# Fitting a nanobody to a ferredoxin surface

How can a binder cover greasy side chains when charged ones sit right beside them? Burying a nonpolar surface is generally favorable, but taking water away from a charge has a cost. Our target, a 2Fe-2S ferredoxin, poses this problem across a patch of strands and neighboring loops.

The target sequence: MPKVIFLPNEDFCPEGMVVDAATGDNLLEVAHNAGVEIHHACDGSCACTTCHVIVREGFDSLNETSDQEEDMLDKAWGLEMDSRLSCQCVVGNEDLVVEIPKYNLNHANEAAH

The starting binder, a 119-residue nanobody: EVQLVESGGGVVQPGRSLRLSCAASGFSLGLYIMSWVRQAPGKGLEWIGDISPLEKTRYNPSLKSLVTISRDDSTNTLYLQMNSLRAEDTAIYYCAKHLGYGSREYDLWGKGTLVTVSS

A model of the two together, with the target as the first chain:
Amino acid sequence: MPKVIFLPNEDFCPEGMVVDAATGDNLLEVAHNAGVEIHHACDGSCACTTCHVIVREGFDSLNETSDQEEDMLDKAWGLEMDSRLSCQCVVGNEDLVVEIPKYNLNHANEAAH
Amino acid sequence: EVQLVESGGGVVQPGRSLRLSCAASGFSLGLYIMSWVRQAPGKGLEWIGDISPLEKTRYNPSLKSLVTISRDDSTNTLYLQMNSLRAEDTAIYYCAKHLGYGSREYDLWGKGTLVTVSS
Repeated sequence: MPKVIFLPNEDFCPEGMVVDAATGDNLLEVAHNAGVEIHHACDGSCACTTCHVIVREGFDSLNETSDQEEDMLDKAWGLEMDSRLSCQCVVGNEDLVVEIPKYNLNHANEAAH
Repeated sequence: EVQLVESGGGVVQPGRSLRLSCAASGFSLGLYIMSWVRQAPGKGLEWIGDISPLEKTRYNPSLKSLVTISRDDSTNTLYLQMNSLRAEDTAIYYCAKHLGYGSREYDLWGKGTLVTVSS
């Protein structure tokens, strides 16, 4: 079973989290089922950046990014080469190390009703 | 309490091998980049290598063939295997926790364990 390691993050998982997942699982759902409440303002529809994560290890095992995801990621605060929208990520055959951005300002724009 | 405690140091003859341990408490080693660093008498700190959450290792090129870093998550313990020890390997050996993934800054250090390589 592929393992997903959520790195420590003061807001979402202060001590980090290690989760067993299955190939084909949605990464945002894996996080939420484990109590790592990554934001999802657009309810996973790839219309916002609030589920932005950085995949530090295992990036190449994930499904390819769609054009829609890439366009949306270009608007993300704190974008890195390994950035993905967790709602668009499908767990593959390899273990993952996932970082939630430390200063995730993507959420601040959505919260400002 | 969050801490790192090294052990396994001592006096060893040149050419021998030694394994150092670093016991972590208060956090899980497998969630951080962890390094081994040493300081020879009168010298600065020298990075030996590190290990990632998925156990990917990197080493100081000058030491790569002589050392191996490993981790046992069930005991929350980090290891440094050193082979073909030489007099210049005499140092205090520390384990250190990186501030974050991709950071080269450390926010927690062990007390160190002394290794003396002497004939």

All structures here are computed predictions, and every outcome is calculated from their interfaces rather than measured. Numbering is sequential along each chain, without an antibody scheme. Each design mutates the binding loops (CDRs) of the best binder so far, called the reference.

## Gly30Ile

Q: Gly30 in CDR1 only grazes target Ile5. Does Gly30Ile hurt predicted binding?

A: No, it helps, and this design becomes the reference. Isoleucine packs against target Ile5, probably covering nonpolar surface that glycine leaves open.

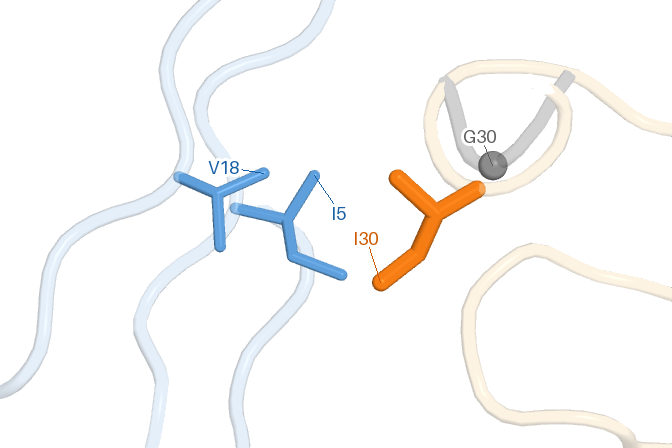
Gly30Ile beside target Ile5 and Val18, with the old residue gray, the new orange and the target's blue. These views use one predicted model apiece and draw its polar contacts as dashes; the text follows the consensus of the predictions, so the two can differ.

## Leu31Ile

Q: Leu31 in CDR1 rests on target Pro8 and Gly16. Does Leu31Ile help or hurt?

A: It hurts predicted binding badly. Isoleucine touches the same two residues, so the contacts do not explain the drop.

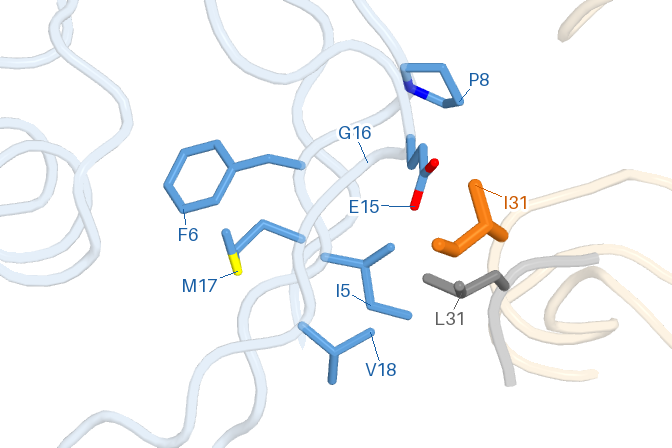
Leu31Ile near target Pro8 and Gly16.

## Tyr32Met/Ser52Tyr/Tyr101Gln

Q: Tyr32 (CDR1) touches target Pro8. Ser52 (CDR2) and Tyr101 (CDR3) hydrogen-bond to target Glu57, and Tyr101 also packs against target Leu7, Arg56, Glu57 and Val97. Is Tyr32Met/Ser52Tyr/Tyr101Gln likely to improve, impair or maintain binding?

A: It likely impairs it severely. No reliable pose emerges, and the blame cannot be divided here.

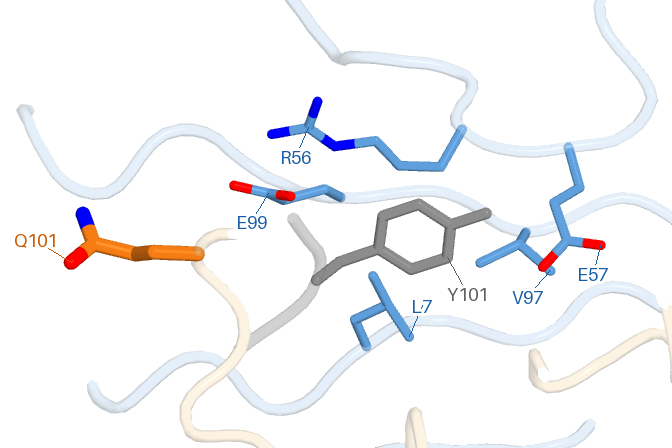
Tyr101Gln overlaid on the earlier pose, near target Leu7, Arg56 and Glu57.

## Leu99Ala/Gly100Ala/Arg104Pro

Q: These three CDR3 residues make no lasting contact with the target. Would Leu99Ala/Gly100Ala/Arg104Pro be an upgrade for binding?

A: Yes, a predicted upgrade, and all three mutations join the reference. The replacements make no lasting contact either. An effect on loop shape is possible, but no single mutation can be credited.

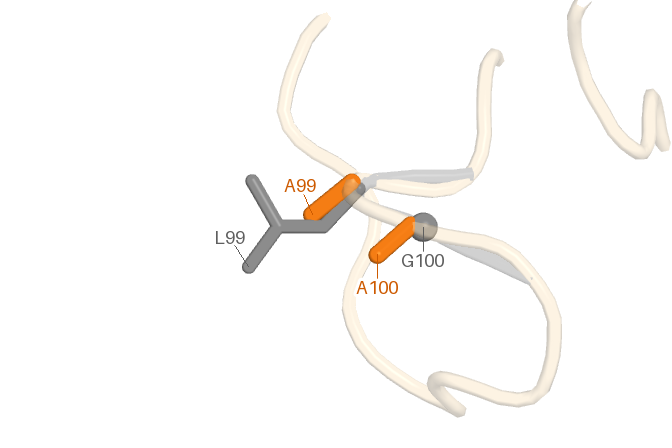
Leu99Ala and Gly100Ala, with no target residue close enough to draw.

## Ser52Gly/Leu54Phe/Tyr101Phe

Q: Ser52 and Tyr101 hydrogen-bond to target Glu57. Leu54 in CDR2 has a backbone hydrogen bond to it and packs against target Glu57, Asp95, Leu96 and Val97. Does Ser52Gly/Leu54Phe/Tyr101Phe weaken the interaction?

A: Yes, the prediction is far worse, with no trustworthy pose. Losing two hydroxyls, adding bulk at position 54, or both could be responsible.

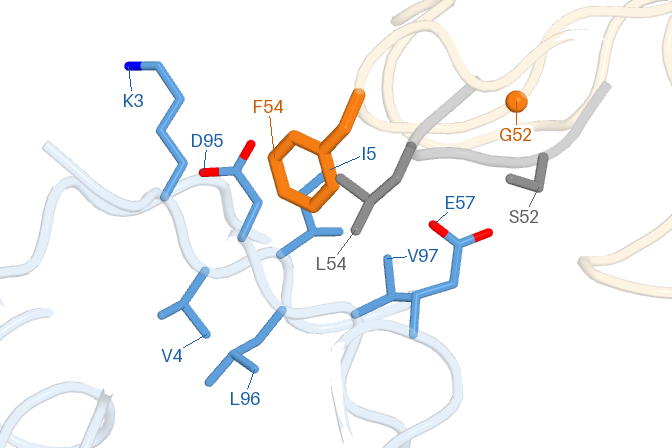
Leu54Phe and Ser52Gly near target Ile5, Glu57 and Val97.

## Tyr32Val

Q: Tyr32 leans on target Pro8. Should we expect Tyr32Val to leave binding intact, or change it?

A: Expect a change for the worse. Valine holds no steady contact, probably because it is too short to reach the proline.

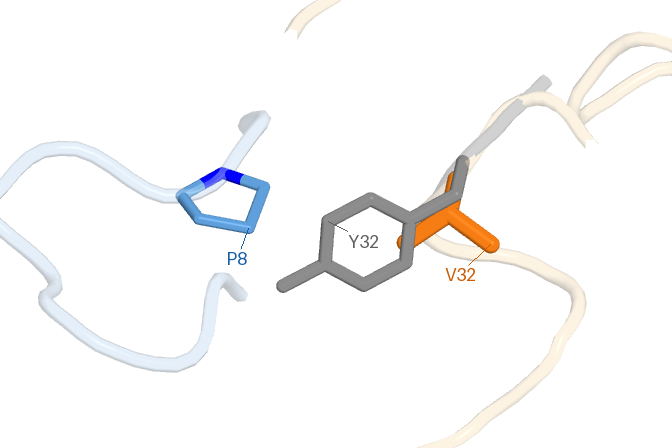
Tyr32Val beside target Pro8.

## Ile30Thr/Tyr32Phe/Tyr101Ile

Q: Ile30 touches target Ile5, Tyr32 meets target Pro8, and Tyr101 covers the patch around target Glu57. Does Ile30Thr/Tyr32Phe/Tyr101Ile hurt binding?

A: Yes, predicted binding suffers greatly. The binder cannot be placed with confidence, leaving no contacts to interpret.

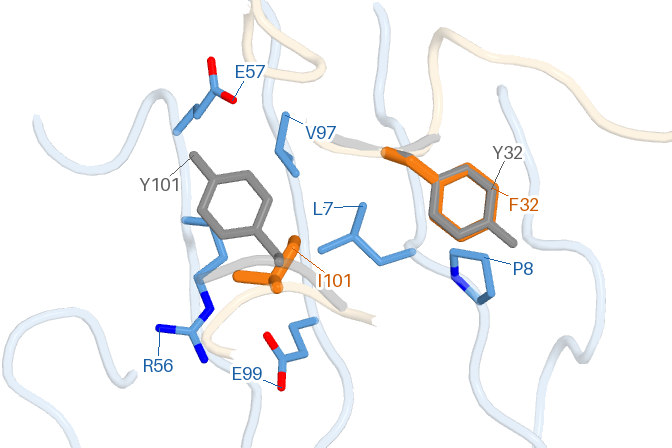
Tyr101Ile and Tyr32Phe overlaid on the earlier pose, near target Leu7, Pro8 and Glu57.

## Tyr101Gln

Q: Tyr101 lies against target Leu7, Arg56 and Val97 while hydrogen-bonding to Glu57. Does Tyr101Gln alone help or hurt?

A: It hurts sharply in the prediction, and no dependable pose remains. Glutamine can form hydrogen bonds, but presumably cannot replace the ring's broad packing surface.

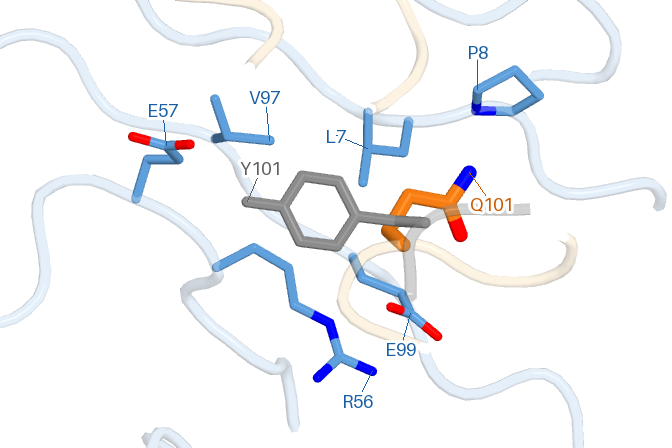
Tyr101Gln near target Leu7, Arg56, Glu57 and Val97.

## Ile30Gly

Q: Ile30 sits against target Ile5. Is Ile30Gly likely to improve, impair or maintain binding?

A: It likely impairs it greatly. Glycine scarcely reaches target Ile5, and binder Leu54 loses its backbone hydrogen bond to target Glu57. This reversal supports the value of nonpolar packing at position 30.

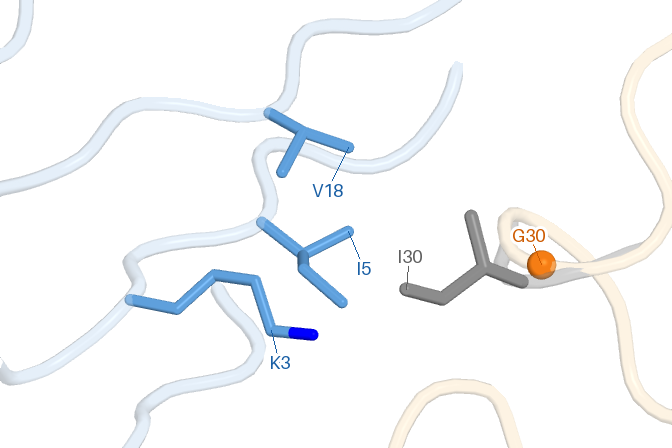
Ile30Gly near target Lys3, Ile5 and Val18.

## Ser52Leu

Q: Ser52 hydrogen-bonds to target Glu57. Would swapping in Ser52Leu be an upgrade?

A: No, a predicted downgrade. Leucine touches the glutamate without the hydrogen bond, and binder Pro53 loses contact with target Val97. A small hydroxyl seems a better neighbor for this carboxylate.

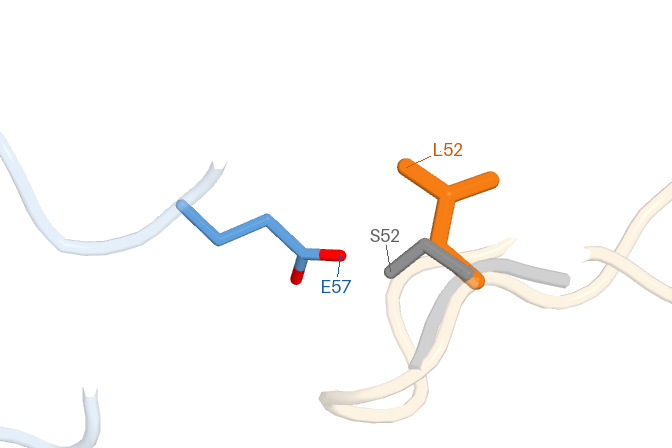
Ser52Leu beside target Glu57.

## Tyr101Arg

Q: Tyr101's contacts include two charged target residues, Arg56 and Glu57. Does Tyr101Arg weaken the interaction?

A: Yes, the modelled interaction is much weaker, with no convincing pose. Arginine could in principle pair with the glutamate, but may be poorly suited to nearby target Arg56, Leu7 and Val97.

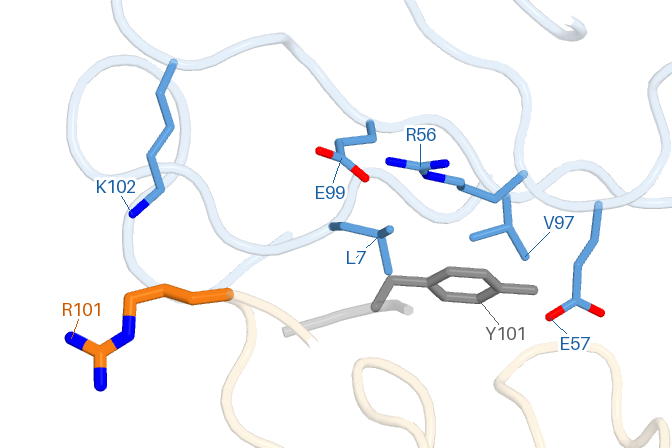
Tyr101Arg overlaid on the earlier pose, near target Arg56, Glu57 and Glu99.

## Leu31Phe/Tyr32Trp/Tyr101Thr

Q: Leu31 touches target Pro8 and Gly16, Tyr32 shares that proline, and Tyr101 spans target Leu7, Arg56, Glu57 and Val97. Should Leu31Phe/Tyr32Trp/Tyr101Thr leave binding intact, or change it?

A: Predicted binding changes for the worse. Phe31 adds target Ile5, Met17 and Val18, and Trp32 keeps the proline, but Thr101 retains only target Leu7 and Arg56. Losses at position 101 may outweigh gains elsewhere, though this design cannot separate them.

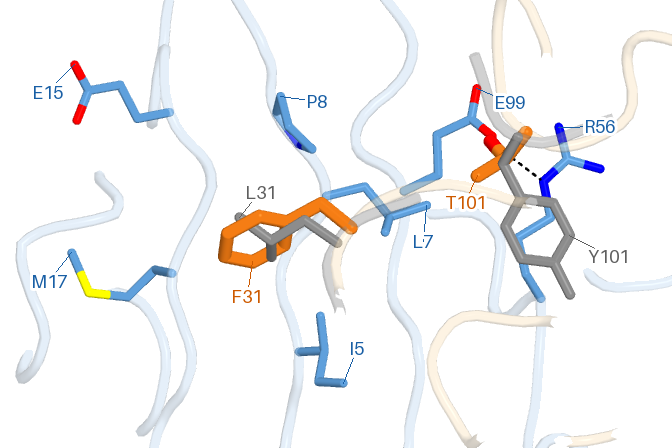
Leu31Phe and Tyr101Thr near target Ile5, Leu7, Pro8 and Arg56.

## Ile30Trp/Tyr32Arg/Pro53Thr

Q: Ile30, Tyr32 and CDR2's Pro53 contact target Ile5, Pro8 and Val97, respectively. Does Ile30Trp/Tyr32Arg/Pro53Thr hurt binding?

A: Yes, the prediction is much worse and the pose uncertain. Bulk, charge and polarity arrive at three nonpolar contacts together, and any could be at fault.

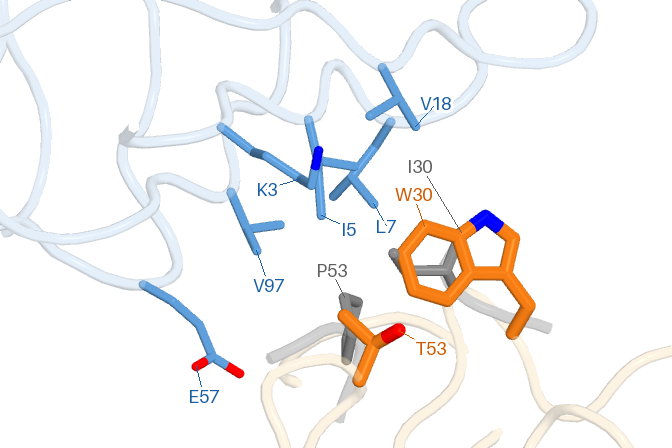
Pro53Thr and Ile30Trp near target Ile5, Val18 and Val97.

## Leu54Asn

Q: Leu54 nestles against target Glu57, Asp95, Leu96 and Val97. Does Leu54Asn help or hurt?

A: It hurts predicted binding severely, leaving no reliable placement. Asparagine is similar in size but polar, suggesting that this spot needs a hydrophobic side chain.

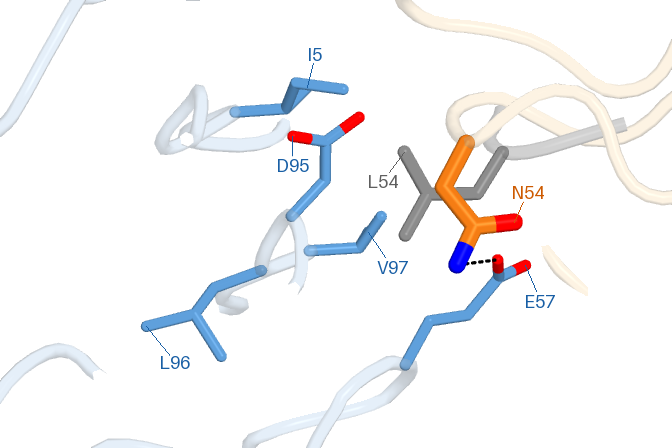
Leu54Asn near target Glu57, Asp95, Leu96 and Val97.

## Leu31Phe

Q: Leu31 contacts target Pro8 and Gly16. Is Leu31Phe alone likely to improve, impair or maintain binding?

A: It likely improves it, and becomes part of the reference. The ring keeps both contacts and adds target Ile5, Glu15, Met17 and Val18, while binder Ile30 also reaches that valine. Wider packing apparently outweighs the loss of binder Leu54's backbone hydrogen bond. The earlier setback with Phe31 therefore points to Tyr32Trp, Tyr101Thr or both.

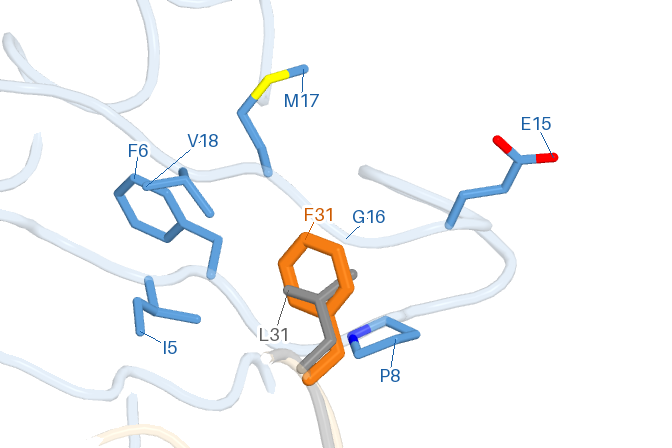
Leu31Phe near target Ile5, Pro8 and Glu15 through Val18.

## Phe31Thr

Q: Phe31 covers target Ile5, Pro8 and Glu15 through Val18. Would Phe31Thr be an upgrade?

A: No, a large predicted downgrade. Only the contact with target Pro8 survives. Threonine, like isoleucine, branches close to the backbone, a shape that may fit poorly here.

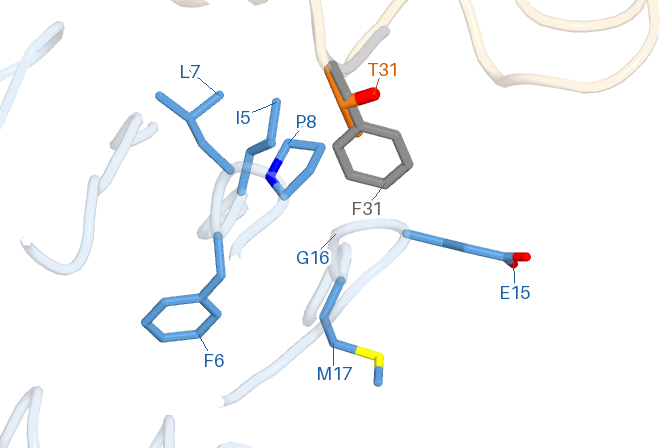
Phe31Thr near target Ile5, Pro8 and Gly16.

## Tyr101Phe

Q: Tyr101 combines ring packing with a hydrogen bond to target Glu57. Does Tyr101Phe, which removes just the hydroxyl, weaken the interaction?

A: Yes, the computed interaction weakens. Phenylalanine still touches target Leu7, Arg56 and Glu57, but loses Val97 and the hydrogen bond. Binder Tyr32 also leaves target Pro8, although binder Leu54 regains its backbone bond. The hydroxyl probably helps seat the ring.

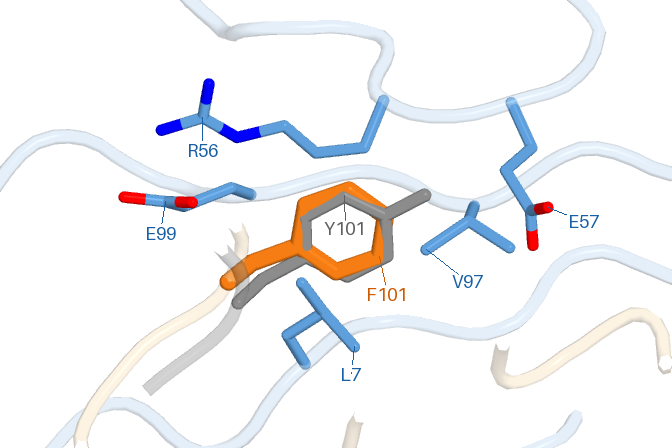
Tyr101Phe near target Leu7, Arg56, Glu57 and Val97.

## Tyr101Asp

Q: Tyr101 rests on target Leu7, Arg56, Glu57 and Val97. Should we expect Tyr101Asp to leave binding intact, or change it?

A: Expect a change much for the worse. Aspartate trades those contacts for a salt bridge with target Lys102. Binder Ile30 loses target Ile5 and Val18, and binder Leu54 loses target Leu96 while regaining its backbone bond. One charge pair apparently cannot repay so much lost packing.

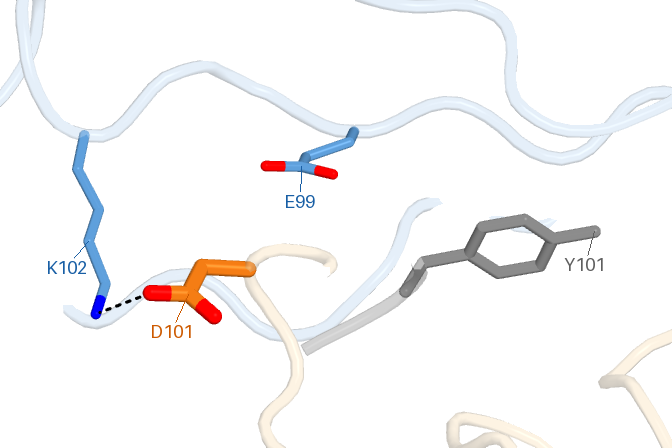
Tyr101Asp near target Glu99 and Lys102, with the old binder overlaid on the new pose.

## What this target wants

The best design carries Gly30Ile/Leu31Phe/Leu99Ala/Gly100Ala/Arg104Pro. It is predicted to bind far better than the start, and its interface is modelled with confidence.

Its sequence: EVQLVESGGGVVQPGRSLRLSCAASGFSLIFYIMSWVRQAPGKGLEWIGDISPLEKTRYNPSLKSLVTISRDDSTNTLYLQMNSLRAEDTAIYYCAKHAAYGSPEYDLWGKGTLVTVSS

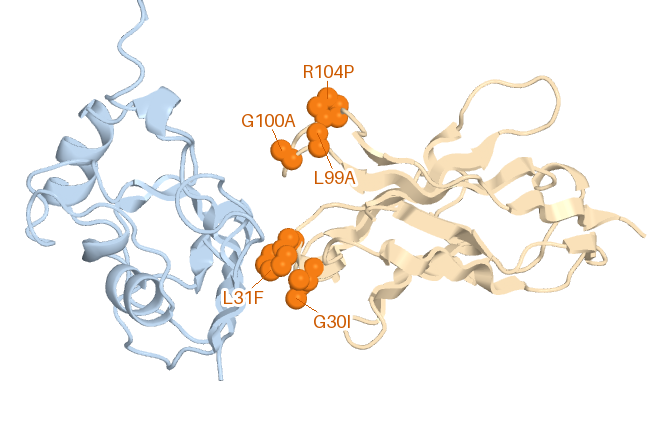
The final complex, with the target pale blue, the binder pale orange and side chains that differ from the start as orange spheres.

In CDR1, the predictions favor broad nonpolar coverage: isoleucine at 30 against target Ile5 and Val18, phenylalanine at 31 across target Ile5, Pro8 and Glu15 through Val18, and tyrosine at 32 reaching target Pro8. In CDR2, they favor keeping Pro53 and hydrophobic Leu54 against target Val97.

Around target Glu57, they favor neutral hydrogen-bond donors: a small serine at binder position 52 and tyrosine at 101, where both ring and hydroxyl appear to count. The CDR3 trio of Ala99, Ala100 and Pro104 is favored as a group, for reasons the contacts do not reveal.

The predictions argue against glycine at 30, isoleucine or threonine at 31, valine at 32, leucine at 52, asparagine at 54 and every replacement tried alone at 101. Overall, they favor a binder that covers the greasy surface while giving the glutamate beside it hydrogen-bond partners.